# Shaping a minibinder against a MarR-type protein

The target is a MarR-type helix-turn-helix domain protein from Alphaproteobacteria. Its site spans helices, neighboring strands and loops that carry aromatic and basic side chains.

Target sequence: MAPGVRHDEIFTLMHVLEEFRKLDPDLPIQYALSFLTLAQNEGMSMRELAERLGIAQSSASRNVAALSKWHSFGKPGLDLVQAEEDPRERRRKIISLTPKGHELIATLREMMQREPRNEPRRAKTA

The starting design, a helical minibinder of 69 residues: SEEEKKEFKELVDILQKAKETGDYSGINKETAEKFDKFLASDDEEITDIMWSFFSDDEFMKKVKEKLAQ

Co-folded model of the target and the binder:
């Protein structure tokens, strides 16, 4: 008999996905993946993000634009990320989280870092 | 391509003129479509230039206001 999926782990994942759905009920999963990748490694260029995700740079740029303050074609952006000048190379842009982006990731981390229930006692062997 | 490079240069000239002069009369729907095209370029130098405009909040606010007219 296969063990059931642990409710607390799957329940947490469902709630993480719900946070993204609250931002945009039609949010493409690529946007969420791009945001989470940037949250783990702020300061990536568009090329570096595309490489990390295994997608074309054009696709990465579109994902980042949708996550930014300004979206293309008049749609408002999610304001989760922003492009900044690279302090070492001013013509180069690197991508970081906005205050709203940091707030979101803090919420997600809290969901995943909730204190676990007491672990069952393990029998010691002799 | 050479045609795409010429198109890009023309776009940048329009955007830079608007930013420098405050005259956004050259910004229209065609400009916005080209903006979106080059913002998503596979050429890192092009995307860096386009992202410098896209990340300028005062510029983008005026572009969006002009396009809404």
């Amino acid at each position: 008999m296969a063990p059931g999926v642990r409710h607390d782990e799957i329940f947490t994942l469902m709630h993480v996905l719900e946070e993204f759905r609250k931002l945009d009920p039609d949010l493409p999963i690529q946007y969420a993946l791009s945001f989470l990748t940037l949250a783990q490694n702020e300061g990536m260029s568009m090329r570096e993000l595309a490489e990390r995700l295994g997608i074309a740079q054009s696709s990465a740029s579109r994902n980042v634009a949708a996550l930014s303050k300004w979206h293309s074609f008049g749609k408002p952006g999610l304001d989760l990320v922003q492009a900044e000048e690279d302090p070492r190379e001013r013509r180069r842009k690197i991508i970081s989280l906005t205050p709203k982006g940091h707030e979101l990731i803090a919420t997600l981390r809290e969901m995943m870092q909730r204190e676990p229930r007491n672990e069952p006692r393990r029998a010691k062997t002799a | 391509s050479e045609e795409e490079k010429k198109e890009f240069k023309e776009l940048v000239d329009i955007l830079q003129k608007a930013k420098e002069t405050g005259d956004y009369s050259g910004i229209n729907k065609e400009t916005a479509e080209k903006f979106d095209k080059f913002l998503a370029s596979d050429d890192e130098e092009i995307t860096d230039i386009m992202w410098s405009f896209f990340s300028d909040d005062e510029f983008m606010k005026k572009v969006k206001e002009k396009l809404a007219q």

However plausible they look, all structures and binding effects here are computed, not measured. Each step alters the best design so far and is compared with it.

## The helical face

In which direction does D36N+A40L+D48A move predicted binding? Downward, and by a lot. Binder D36 rests against target S72 and F73, which N36 only grazes. Binder L40 lies against target S61 and R62, where alanine meets S58 and R62, and position 48 hardly reaches the target in either form. The looser loop contact may matter, but this step cannot apportion the blame.

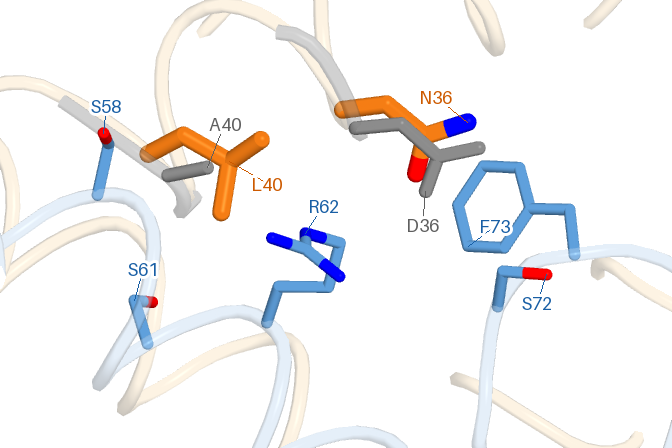
Binder A40L+D36N near target S58, S61, R62, S72 and F73, with old side chains gray, new ones orange and target residues blue. The close-ups each come from a single predicted structure, whose polar contacts are dashed; some don't hold up in repeat predictions, and the text doesn't count them.

Would W51N+K64T be worth keeping? No, predicted binding declines steeply. Binder W51, in helix 3, nestles against target M46, V64, A65 and A83 and hydrogen-bonds to S61. Binder K64 lies on target W70 and bonds to the H71 backbone. The variant cannot be placed reliably on the target, so its contacts are unknown, though shrinking both side chains plausibly removes much of the fit.

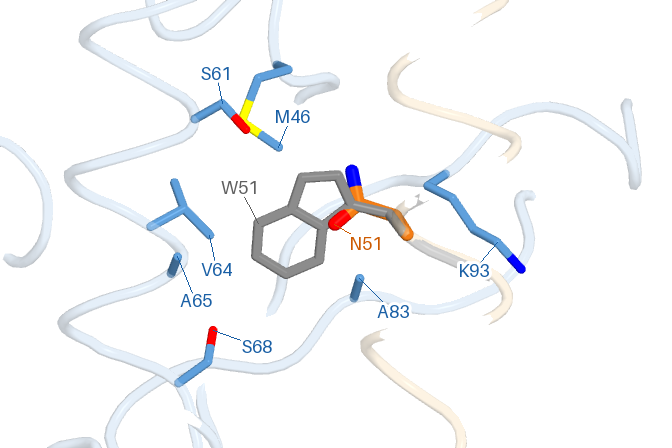
Binder W51N, overlaid on the earlier design's pose, among target M46, S61, V64, A65 and A83.

True or false: T47N+D48N+S52D favors binding in the predictions. True. Binder residue 47 moves its hydrogen bond from target Q57 to S61. The other two positions, previously marginal, now engage: binder N48 bonds to the backbone of target R91, and binder D52 forms a salt bridge with target K93, despite the like charge of target E85 nearby. Better polar pairing probably explains the gain, and all three substitutions carry forward.

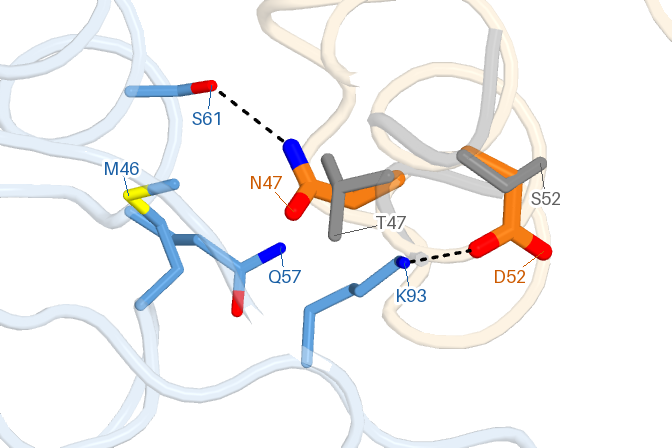
Binder T47N+S52D beside target M46, Q57, S61 and K93.

Before A40D+N47Q goes on an order sheet, is it expected to hurt binding? Yes, severely. Binder D40 gains a salt bridge with target R62, while the longer Q47 leaves target S61 for the side chain and backbone of Q57. Elsewhere, binder S41 loses a backbone bond to target Q57, and binder F54 comes off target S68. The new bonds look attractive, so perhaps their placement matters more than their presence.

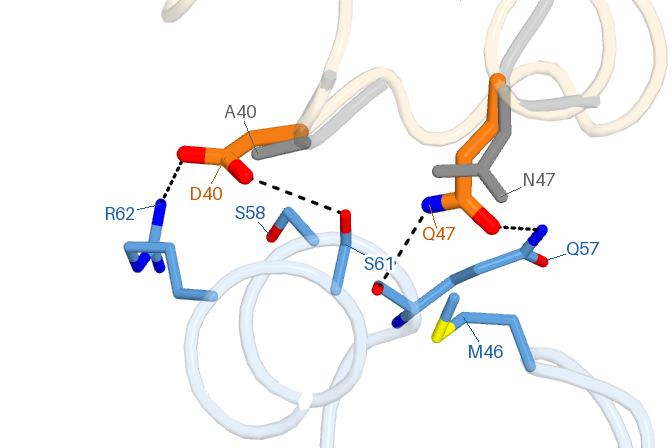
Binder N47Q+A40D near target Q57, S58, S61 and R62.

## Along the aromatic loop

Up, down or flat: where does L39G+E45D+F54M take predicted binding? Down. Binder G39 keeps the backbone bond to target S61, and binder residue 45 has no lasting contact before or after. Binder M54 meets target S72 in place of A65, S68 and W70, while binder L15, I27 and T31 gather on target F73. Glycine may destabilize helix 2, a cost these contacts would not show.

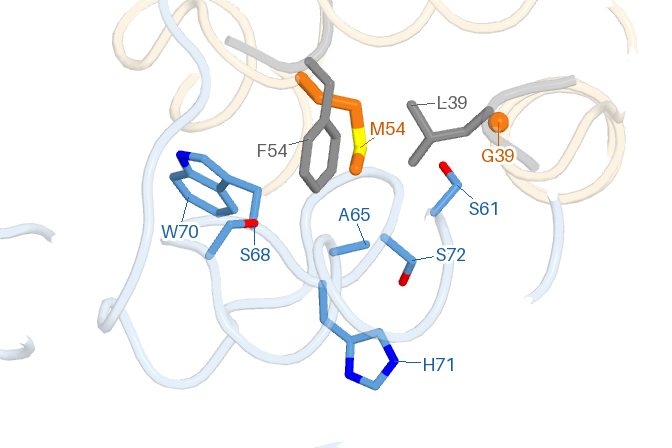
Binder F54M+L39G with target S61, A65, S68, W70 and S72.

Which way does predicted binding move with F54L+S55N? Upward. Binder N55 hydrogen-bonds to the backbone of target A83, which serine scarcely reaches. Binder L54 only brushes target A65, S68 and W70, where phenylalanine sits snugly. Meanwhile binder L15 and I27 settle on target F73 and binder N48 bonds to target K93, although binder S41 loses its bond to target Q57. The smaller leucine may let the binder reseat, or the asparagine may supply the gain. Both substitutions are kept.

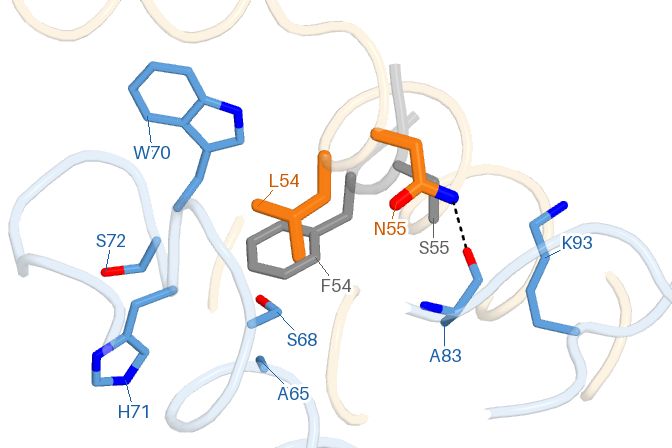
Binder F54L+S55N near target A65, S68, W70, A83 and K93.

If T31I+M60W were adopted, would it earn its place? No, computed binding falls sharply. Binder residue 31 goes from skimming target F73 to no stable contact. Binder W60 keeps methionine's partners, target W70 and F73, and adds S72. However, binder D57 stops packing against target W70, and binder F59 and K64 lose contacts with target F73. The bulky indole may be crowding its neighbors away from the loop.

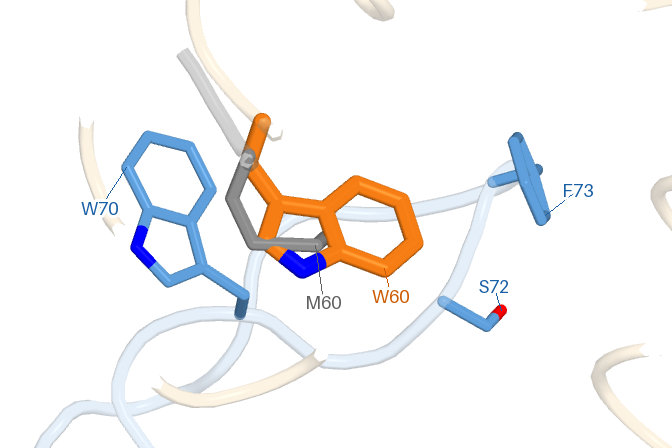
Binder M60W against target W70, S72 and F73.

True or false: I27R+F35V+N47T is predicted to bind better than the best design so far. False; it is expected to bind less well. Binder R27 largely gives up isoleucine's contact with target F73, while the smaller V35 still reaches that ring. Binder T47 lacks asparagine's bond to target S61, and the bonds from binder W51 to target S61 and binder D42 to target S58 also disappear. Both a poorer nonpolar setting for the ring and a thinner polar network could contribute.

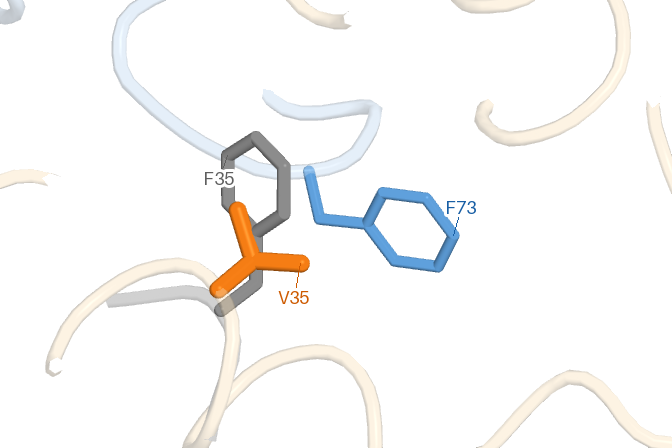
Binder F35V beside target F73.

## The basic residues of the site

Should we expect N48W+K61M to hurt binding if we order it? Yes, predicted binding suffers. Binder N48 touches target R91 and bonds to K93, whereas W48 spreads over target E85, R91, R92 and K93 and bonds to E85. Binder M61 lies on target W70 as lysine does, and binder E45 gains a salt bridge with target R91. Apart from the lost bond to target K93, the contacts offer little explanation.

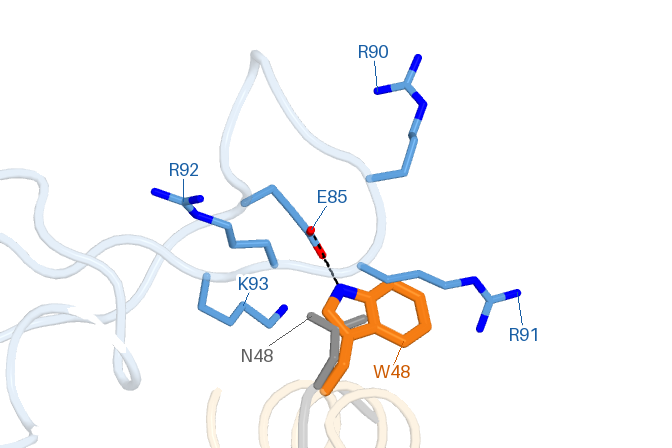
Binder N48W among target E85, R90, R91, R92 and K93.

Up, down or flat for E44L+D57W+M60I? Far down, in the prediction. Binder L44 and W57 still touch target R47 and K69 respectively, but the salt bridges are gone, as is the hydrogen bond from binder residue 57 to target W70. Binder I60 retains target W70 and F73, while binder K64 loses bonds to the loop backbone. Leaving basic target residues without their acidic partners is a likely cost.

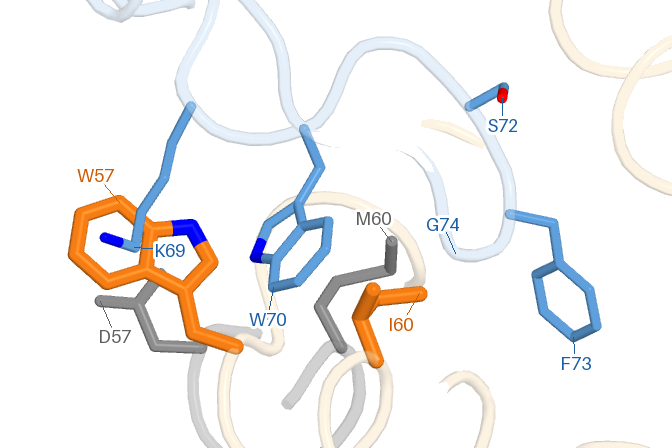
Binder M60I+D57W near target K69, W70, S72, F73 and G74.

What direction does modelled binding take with N48D+D52S? Downward. Restoring these starting residues shifts the salt bridge with target K93 from binder position 52 to 48, and binder S52 still hydrogen-bonds to that lysine. The contacts look comparable and do not explain the decline, but the result suggests that it matters which position supplies the charge.

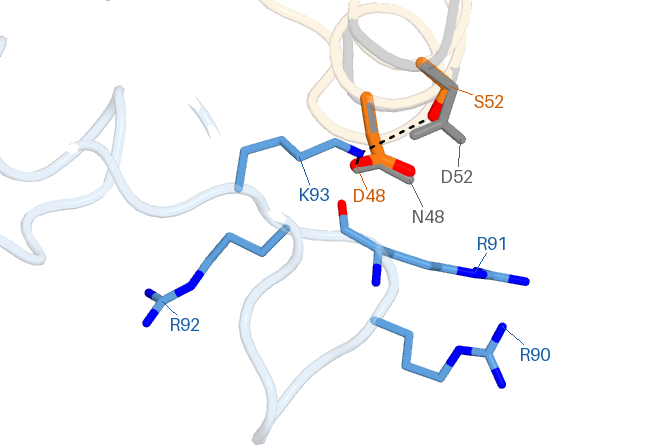
Binder N48D+D52S beside target R90, R91, R92 and K93.

## Where the helix meets the loop

Is L54Q+V63W worth adopting? No, predicted binding declines. Binder Q54 bonds to the backbone of target W70, which leucine only skims. Binder W63, however, finds no steady partner where valine touches target F73. Binder L15, I27 and F35 also leave that ring, although binder E33 reaches it and binder D36 meets target S72. The new bond probably cannot repay the disrupted nonpolar cluster.

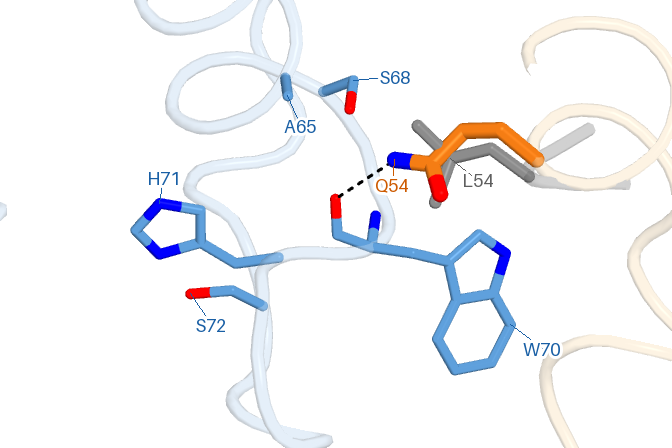
Binder L54Q near target A65, S68, W70, H71 and S72.

True or false: A32W+W51L favors binding. False; the prediction strongly disfavors it. Binder residue 32 touches target F73 either way. Binder L51 keeps target M46 and A83 but loses V64, A65, S68 and K93, and it has no ring NH to offer S61. Binder N48 also loses its bond to target K93. Both replacements of binder W51 fare very poorly, which points to a need for tryptophan, though neither is tested alone.

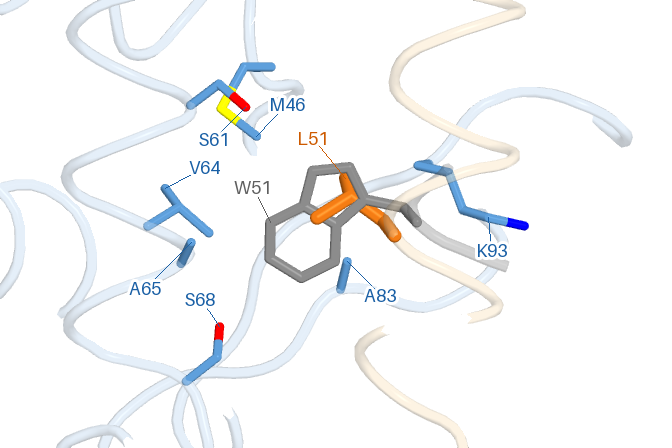
Binder W51L among target M46, S61, V64, A65, S68, A83 and K93.

Before ordering A40P+K64M, should we expect harm to binding? Yes, it is predicted to weaken. Binder P40 keeps alanine's contacts with target S58 and R62, but neighboring binder L39 loses its backbone bond to target S61, perhaps because proline distorts the helix. Binder M64 rests on target W70, G74 and P76, without lysine's hydrogen bonds to the loop backbone. Either substitution could be responsible.

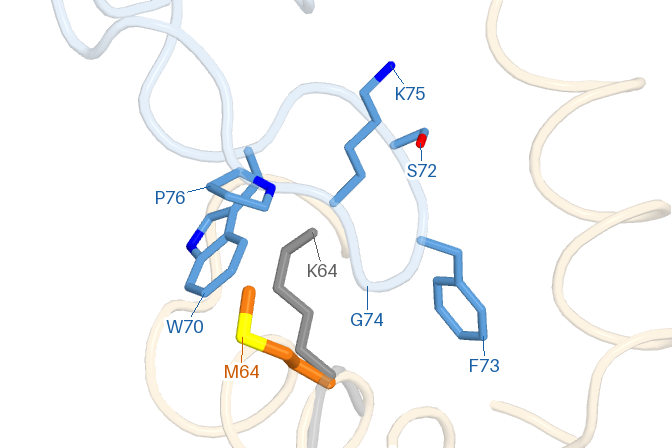
Binder K64M along target W70, S72, F73, G74, K75 and P76.

Does A32I+L67F send predicted binding up, send it down or leave it flat? Essentially flat. Binder I32 touches target F73 as alanine does, while binder F67 loses leucine's contact with that ring. Among other shifts, binder E45 pairs with target R91, and binder K64 loses bonds to the backbone of target S72 and F73. Gains and losses may cancel, and the pair is not carried forward.

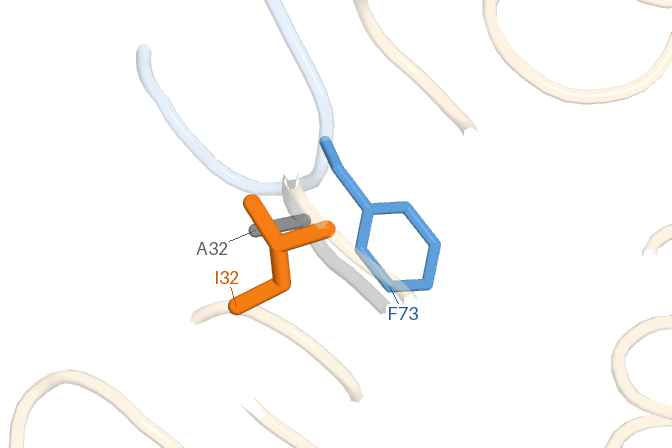
Binder A32I beside target F73.

In which direction does T31I+A40L move computed binding? Upward, and both substitutions are kept. Binder I31 now sits against target F73, which threonine only grazes, and binder L40 leans on target R62 while leaving S58. Binder D36 gains a bond to the target F73 backbone. Binder K64 trades its bonds to target S72 and F73 for contact with G74, and binder D57 stops packing on target W70, so those lost contacts appear dispensable.

Fuller nonpolar cover for target F73 may explain the gain. Each substitution also appears in an earlier step that fares far worse, a reminder that a losing combination does not condemn all its members.

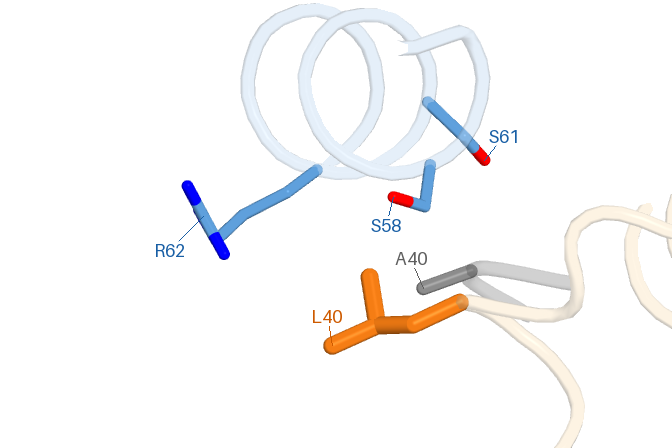
Binder A40L near target S58, S61 and R62.

## The whole interface

The best design overall carries T31I+A40L+T47N+D48N+S52D+F54L+S55N. It is predicted to bind far better than the start, with a confidently modelled interface.

Its sequence: SEEEKKEFKELVDILQKAKETGDYSGINKEIAEKFDKFLLSDDEEINNIMWDFLNDDEFMKKVKEKLAQ

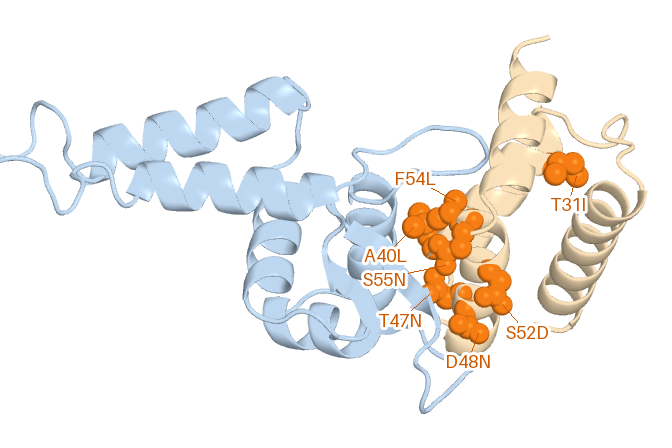
The final complex, with the target pale blue, the binder pale orange and side chains that differ from the start as orange spheres.

So what does this target want? At the center, the predictions favor tryptophan at binder position 51, covering target M46, V64, A65 and A83 while bonding to S61. Around it they favor binder asparagines at 47, 48 and 55, bonding to target S61, K93 and the A83 backbone, with leucine at binder 54. Acidic binder residues E44, D52 and D57 answer target R47, K93 and K69.

At the loop, they favor a nonpolar cradle for target F73, built from binder L15, I27, I31, A32, F35, F59, M60 and V63, with binder M60, K61 and K64 lying along target W70. Leucine at binder 40 is accommodated against target R62.

They disfavor combinations that shrink binder W51, remove those acids, put tryptophan at binder 48, 60 or 63, or place glycine or proline in helix 2. Because every step changes several residues, each of these preferences remains an inference.